Client: The target is the thiamine biosynthesis protein ThiS from Porphyromonas: MEITLNRERIEIPENSSLETILKEHGWENGHVAVAINKTIIKRTAWAETIIRPGDDILIIGAVRGG

The starting nanobody, numbered sequentially along its chain, is: QVQLVESGGGLVQAGGSLRLSCTASGRTSSIASMAWFRQAPGKERDRVSAIILKYDATWYHDSVKGRFTISRDNAKNTVYLQMNSLKPEDTAVYYCAASPEFDEEESTDADYWGQGTQVTVSS

Computed backbone of the complex, before any changes:
Amino acid sequence: MEITLNRERIEIPENSSLETILKEHGWENGHVAVAINKTIIKRTAWAETIIRPGDDILIIGAVRGG
Amino acid sequence: QVQLVESGGGLVQAGGSLRLSCTASGRTSSIASMAWFRQAPGKERDRVSAIILKYDATWYHDSVKGRFTISRDNAKNTVYLQMNSLKPEDTAVYYCAASPEFDEEESTDADYWGQGTQVTVSS
Repeated sequence: MEITLNRERIEIPENSSLETILKEHGWENGHVAVAINKTIIKRTAWAETIIRPGDDILIIGAVRGG
Repeated sequence: QVQLVESGGGLVQAGGSLRLSCTASGRTSSIASMAWFRQAPGKERDRVSAIILKYDATWYHDSVKGRFTISRDNAKNTVYLQMNSLKPEDTAVYYCAASPEFDEEESTDADYWGQGTQVTVSS
């Protein structure tokens, strides 16, 4: 199925989780925020979040909070 | 360096709505995120919503998801919190906050704070 990751179209397996996509692209342990369709998905929900066709995924470099 | 001024608090009956506003001034170009926190009597201050300004990416605490909406007017350096379906447990002082960063896991602190506005929801 086709999705957008950081503004590039990619093909991923159906029923892929957000966690799986982040692992494959090297962000699973990064200090990043992740949004799907402009909604930030908390890190504890990444494994249970199933990507849908046409989802717009944005990986946002995390910076330390105060 | 950054000043935040909130408005829009008040008294409302349960089920009602309020819209809070927060305007940032000063060195606002360094701000990456803005957020709303709340503190009820006897409780810790906790983040209820945030927005990453560059991306318009939004975050909501589970207790307000679906009822509160954060938005902004970039031209005015202003963020809003639309609070619908208010419950007595939403009663708190609401603080606008801003940071040069966003950290999804840090839910109790920020770099700049407004003075707070009281929201009271009666049953």

Consultant: All structures and outcomes here are computed predictions, plausible but unverified by measurement.

Client: In the first trial, does the binder's A57->Y/E101->F/F102->V variant bind more tightly than the starting design?

Consultant: No, far less tightly, by prediction. Originally, A57 in CDR2 touches target I40. In CDR3, F102 rests against target A33 and I40, while E101 meets target V63 and R64, hydrogen-bonding to the R64 backbone. Phenylalanine cannot make that side-chain bond, but the variant has no reliable placement, so the cause stays open. The starting design remains the current lead.

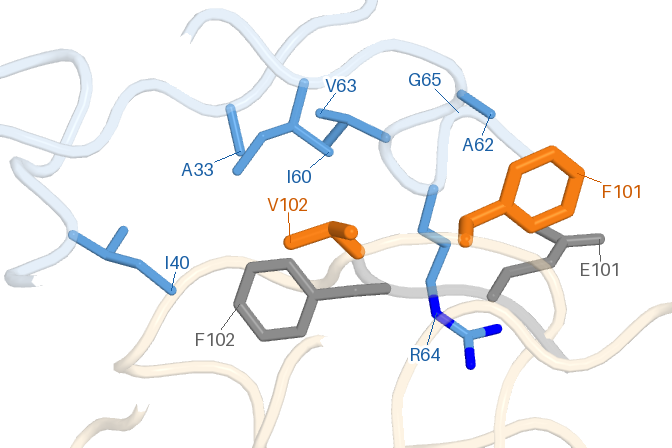
F102->V and E101->F near target A33, I40, V63 and R64, with old side chains gray, new ones orange and target residues blue. The close-ups each come from a single predicted structure, whose polar contacts are dashed; the text goes by what most predictions agree on, which may be fewer bonds.

Client: Rate P100->D/E101->S/F102->N/E104->I, all in CDR3, as positive, negative or null for predicted affinity.

Consultant: Positive, most likely, and it becomes the current lead. The binder shifts: S101 hydrogen-bonds to the target's A62 backbone and touches its R64, while N102 lies against target I60 and A62 and bonds to the G61 backbone. D100 grazes target R64. Binder positions 104 and 62 lose a contact and a salt bridge, respectively, with target K42. Small polar side chains may suit this exposed backbone, though no substitution is isolated.

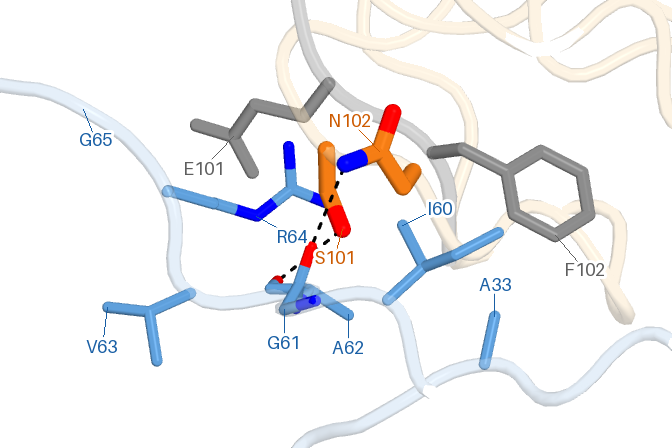
F102->N and E101->S beside target I60, G61, A62 and R64.

Client: Does S101->E/N102->F/D103->G enhance binding?

Consultant: No, it is predicted to reduce binding. E101 touches target V63 and R64, F102 spreads over target I60 through V63, and G103 loses a faint contact with target A62. The hydrogen bonds from 101 and 102 disappear, suggesting that broader nonpolar contact cannot replace them.

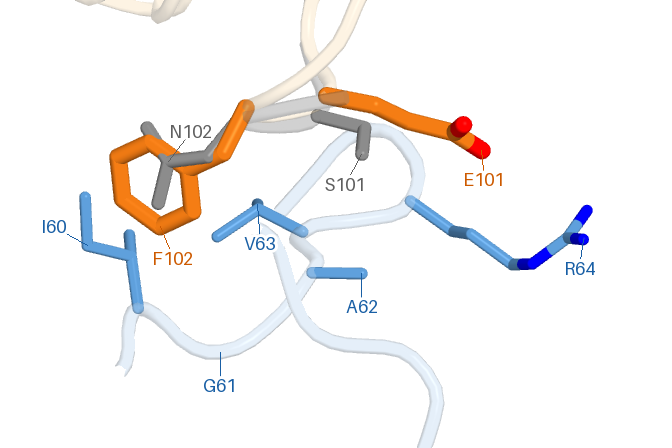
N102->F and S101->E along target I60 through R64.

Client: Relative to the current lead, is E105->F a tighter or a looser binder?

Consultant: Looser, in the model. CDR3's E105 only brushes target K42 and R43, and phenylalanine finds no lasting partner. Binder I104 gains target I40, while A57 loses target K38. An acid probably suits those positive neighbors better than an aromatic ring does.

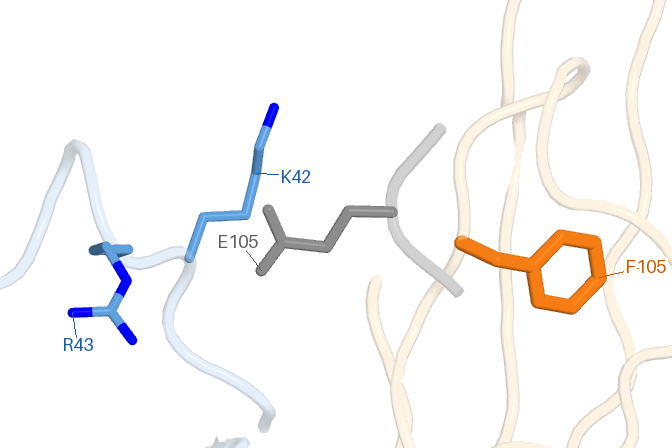
E105->F near target K42 and R43.

Client: What's the binding verdict on I52->V/D111->P?

Consultant: Unfavorable: weaker predicted binding. In CDR2, the shorter valine no longer reaches target I40. In CDR3, proline removes D111's salt bridge to target R64. Either loss could explain the result.

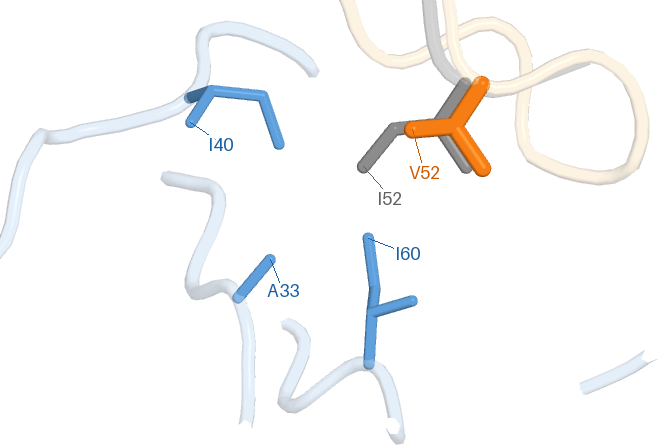
I52->V near target A33, I40 and I60.

Client: Does A57->S/N102->R/D109->E/D111->Y bind more tightly than the current lead?

Consultant: No, much less tightly, the model suggests, and its position is uncertain. The substitutions disturb A57's contacts with target K38 and I40, N102's bond to target G61, and the hold of CDR3's D109 and D111 on target R64. Swapping an acid for tyrosine and adding arginine may both be unwelcome near that positive residue.

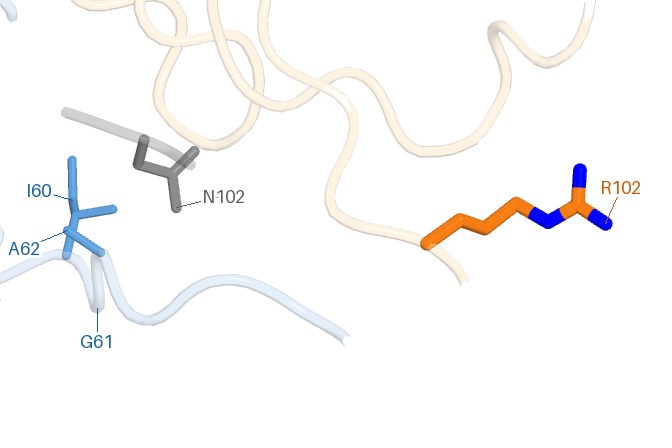
N102->R, overlaid on the earlier design's pose, near target I60, G61 and A62.

Client: How would you rate Y55->W/D56->W/D100->S/D111->E?

Consultant: Strongly negative for predicted affinity, with no dependable docking. In the current lead, CDR2's Y55 lies against target L58 and I60, and D56 skims target K38. Paired tryptophans may crowd that surface, although altering the acids near target R64 could also matter.

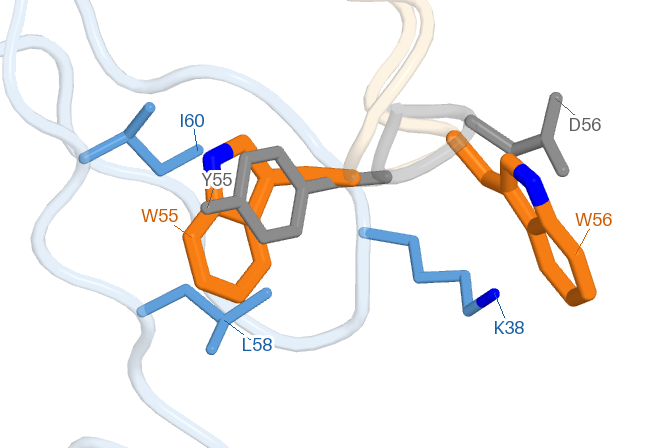
Y55->W and D56->W, overlaid on the earlier design's pose, near target K38, L58 and I60.

Client: Does Y55->D/D56->S/D109->E enhance binding?

Consultant: No, it sharply reduces modelled binding and leaves the geometry unresolved. Aspartate would put a charge against hydrophobic target L58 and I60, a plausible penalty. The variant also removes an acid near target K38 and lengthens D109, which has a backbone hydrogen bond with target R64.

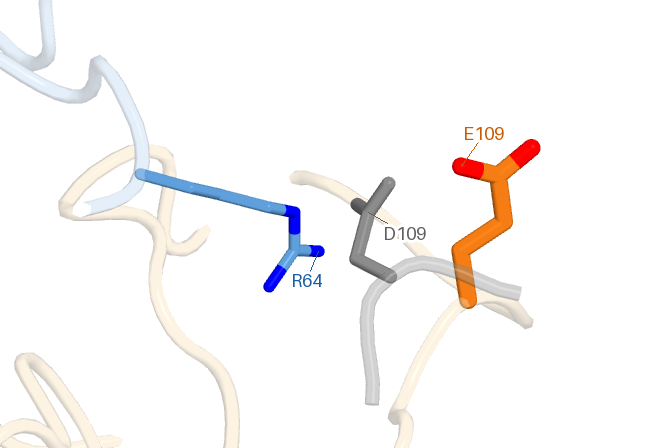
D109->E, overlaid on the earlier design's pose, beside target R64.

Client: Is A57->V/S101->E/D103->E/D111->Q tighter or looser?

Consultant: Looser, by prediction. V57 adds target A35 and I60 to alanine's contacts. However, E101 touches only target V63, losing the A62 backbone bond, and neutral Q111 loses the salt bridge to target R64. E103 merely grazes target H31. The polar losses may outweigh the extra packing.

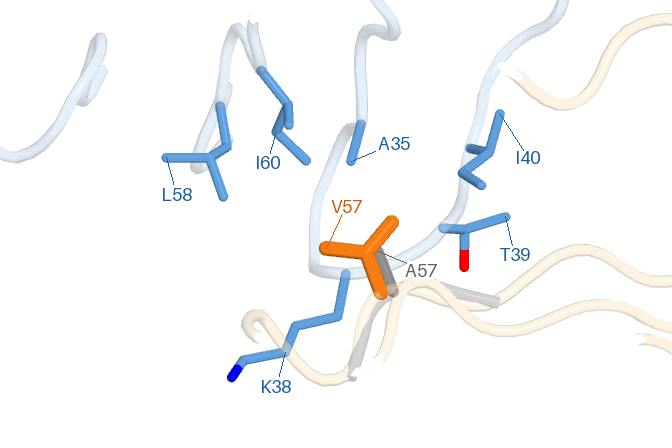
A57->V among target A35, K38, I40 and I60.

Client: What's the verdict on Y55->F/D100->Y/N102->R?

Consultant: Very unfavorable: much weaker expected binding, without a trustworthy arrangement. F55 keeps a ring for target L58 and I60. Y100 removes an acid near target R64, and bulky R102 may not fit where asparagine bonds to target G61, but the effects cannot be separated.

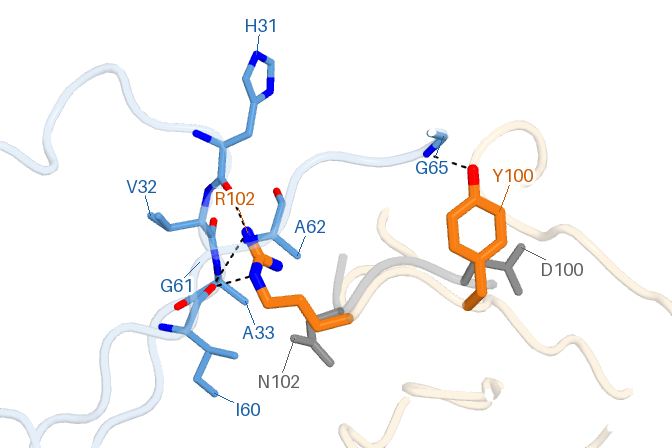
N102->R and D100->Y near target A33, I60, G61 and A62.

Client: Does S101->P/D109->S/D111->S bind more tightly?

Consultant: No, far less tightly in the prediction, which cannot place it reliably. Proline lacks both a hydroxyl and a backbone NH to offer target A62, and the serines remove the negative charges at 109 and 111 beside target R64. Together these probably undermine CDR3's hold on the target's tail.

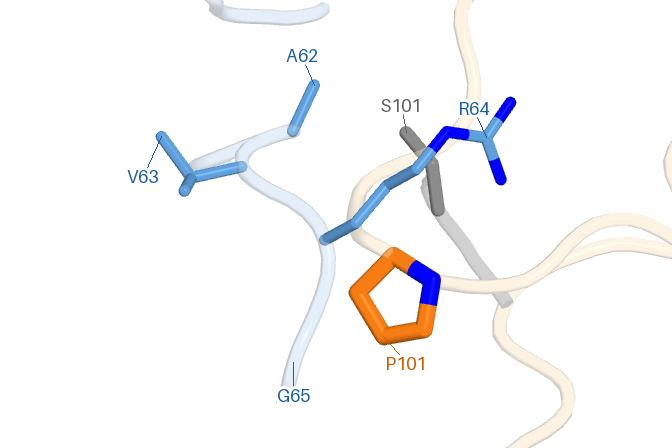
S101->P, overlaid on the earlier design's pose, beside target A62 through G65.

Client: Rate Y55->L for predicted affinity.

Consultant: Positive, most likely, making it the current lead. Leucine keeps tyrosine's contacts with target L58 and I60 and adds a backbone hydrogen bond with target K38. Binder K54 now reaches target I60 and D103 forms a salt bridge with target R43, though A57 loses target I40. A compact aliphatic side chain seems to seat CDR2 better on this hydrophobic strand.

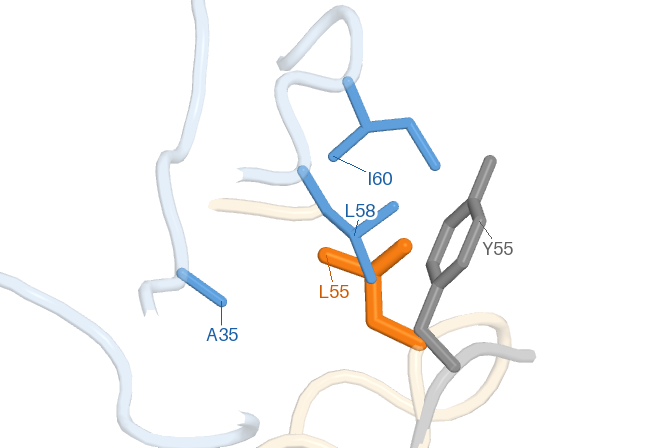
Y55->L near target A35, L58 and I60.

Client: Does I52->V/A57->V/S101->D enhance binding?

Consultant: No, predicted binding falls steeply, and no clear docking emerges. The valines alter CDR2's contacts with target I40 and K38, while aspartate puts a negative charge where serine bonds to the target's A62 backbone. Any of these could contribute.

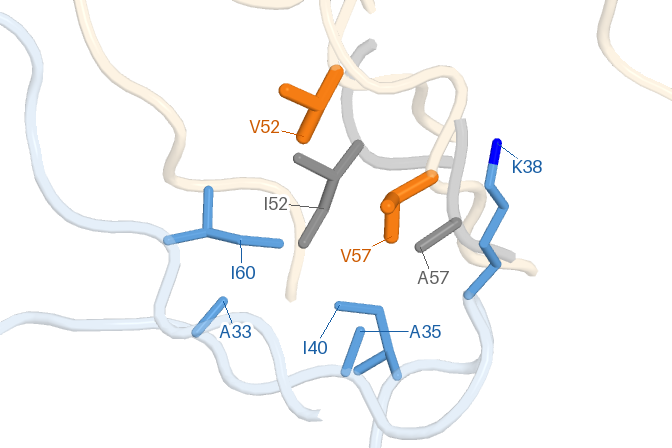
A57->V and I52->V near target K38, I40 and I60.

Client: Is S101->E alone tighter or looser than the current lead?

Consultant: Looser, as modelled. Glutamate touches target A62 and V63 but loses serine's backbone bond and its contact with target R64. Binder D103 and E105 also let go of target R43, E105 leaves target K42, and framework R47 sits near that like-charged lysine. This suggests that serine helps position the whole loop.

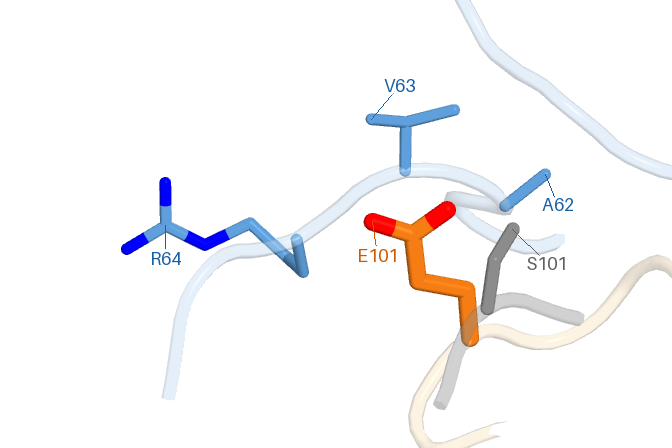
S101->E beside target A62, V63 and R64.

Client: What's the verdict on I52->P/S99->D/D100->E/E105->P?

Consultant: Unfavorable: far weaker predicted binding, with no settled placement. In the current lead, I52 meets target I40, and E105 touches target K42 and hydrogen-bonds to the R43 backbone. Prolines could distort both binder segments. S99 and D100 only skim the target's tail, so their part is unclear.

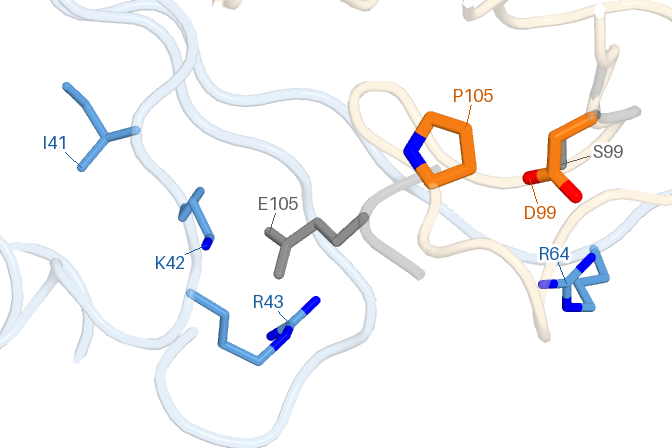
E105->P and S99->D, overlaid on the earlier design's pose, with target K42, R43 and R64.

Client: Does A57->E bind more tightly?

Consultant: No, far less tightly, by prediction, and the model cannot position it. A57 touches target K38, so an acid might seem attractive. But the site also borders hydrophobic target I40, and adjoining binder T58 pairs backbone to backbone with both residues. A long, charged side chain probably fits poorly there.

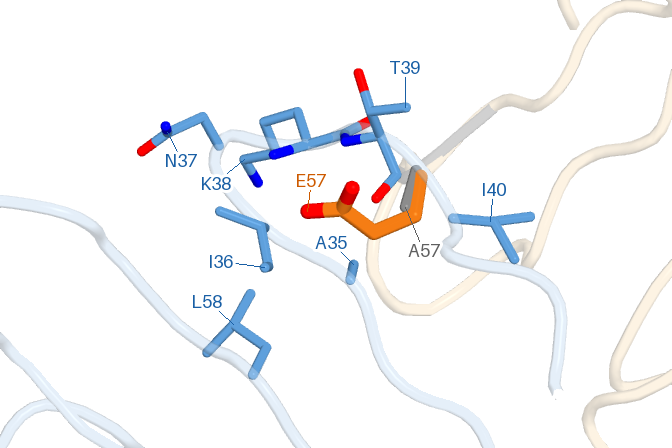
A57->E, overlaid on the earlier design's pose, near target A35, K38 and I40.

Client: Rate K54->R/S99->Q.

Consultant: Positive for predicted affinity, and it becomes the current lead. R54 in CDR2 keeps lysine's contact with target I60, and Q99 in CDR3, like serine, just brushes target R64. Binder A57 and I104 gain target I40, and I104 forms a backbone hydrogen bond with target K42. Meanwhile, D103's salt bridge to target R43 and D109's bond to target R64 disappear. The benefit may be indirect, since the substituted residues' own contacts don't explain it.

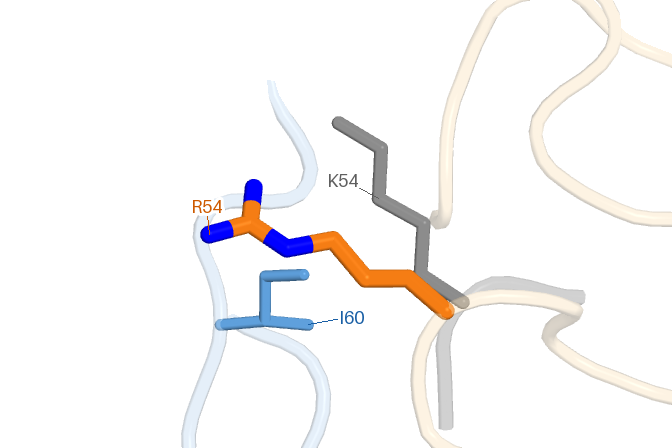
K54->R beside target I60.

Client: Does R54->L/L55->Q enhance binding?

Consultant: No, it greatly reduces expected binding, leaving no credible placement. R54 meets target I60, while L55 covers target L58 and I60 and has a backbone bond with target K38. Polar glutamine may suit that patch poorly, though losing the arginine could matter too.

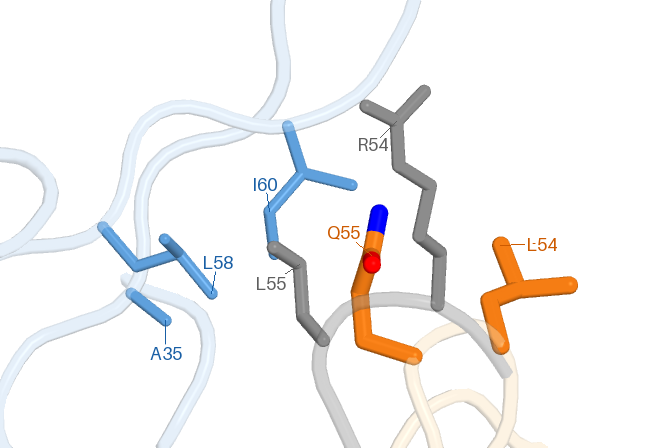
L55->Q and R54->L near target A35, L58 and I60.

Client: Is A32->K/D100->E/S107->A tighter or looser?

Consultant: Tighter, in the prediction, so it is carried forward. None of the replaced residues has a lasting target contact. Now K32 in CDR1 grazes target G65, and the longer E100 brushes target R64 and G65, perhaps helped by the arginine's opposite charge. A107 in CDR3 makes no steady contact. Such light touches leave the gain largely unexplained.

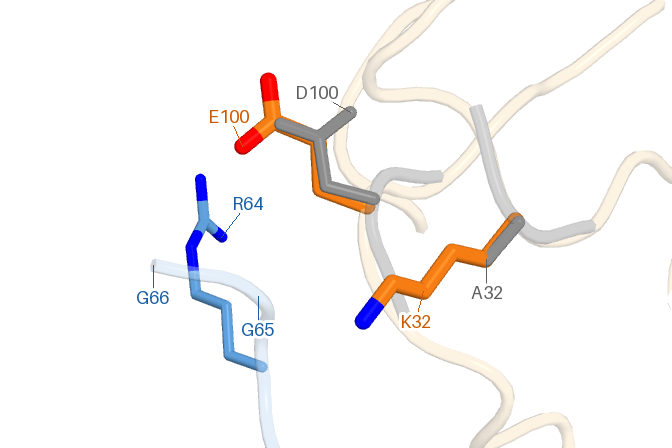
D100->E and A32->K near target R64, G65 and G66.

Client: Which design is best overall?

Consultant: That last variant, which has a confidently modelled interface and far better predicted binding than the start. It carries A32->K/K54->R/Y55->L/S99->Q/P100->E/E101->S/F102->N/E104->I/S107->A, and its sequence is: QVQLVESGGGLVQAGGSLRLSCTASGRTSSIKSMAWFRQAPGKERDRVSAIILRLDATWYHDSVKGRFTISRDNAKNTVYLQMNSLKPEDTAVYYCAAQESNDIEEATDADYWGQGTQVTVSS

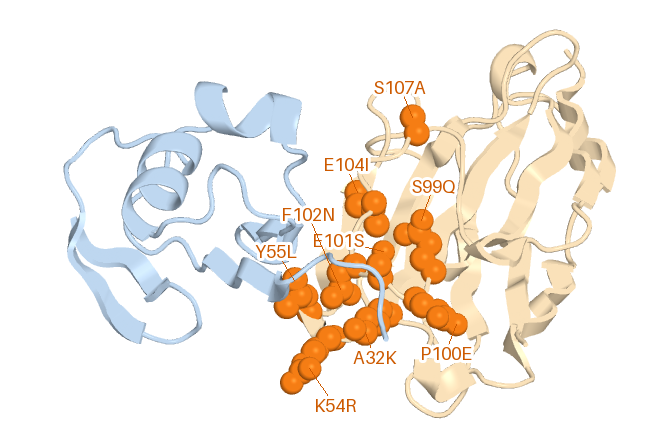
The final complex, with the target pale blue, the binder pale orange and side chains that differ from the start as orange spheres.

Client: What does this target want from a binder?

Consultant: The predictions favor a CDR2 that covers the target's hydrophobic I40, L58 and I60. That means isoleucine at binder 52, the long side chain of arginine at 54, leucine at 55 and a small alanine at 57, with T58 pairing along the target backbone and W59 against target I40 and K42.

In CDR3, they favor small polar residues at 101 and 102. N102 bonds to the target's G61 backbone, and serine outperforms glutamate at 101, although it makes no steady contact in the final model. I104 adds nonpolar contact with target I40. Acids suit the target's positive residues, with binder E105 beside K42 and R43, and D111 salt-bridged to R64.

The clearest things to avoid are glutamate at 57 or 101 and phenylalanine at 105, each unfavorable on its own. Evidence from combined substitutions also argues, less firmly, against shortening I52, putting aspartate or glutamine at 55, enlarging N102, introducing prolines at contact positions or removing the charge at 111.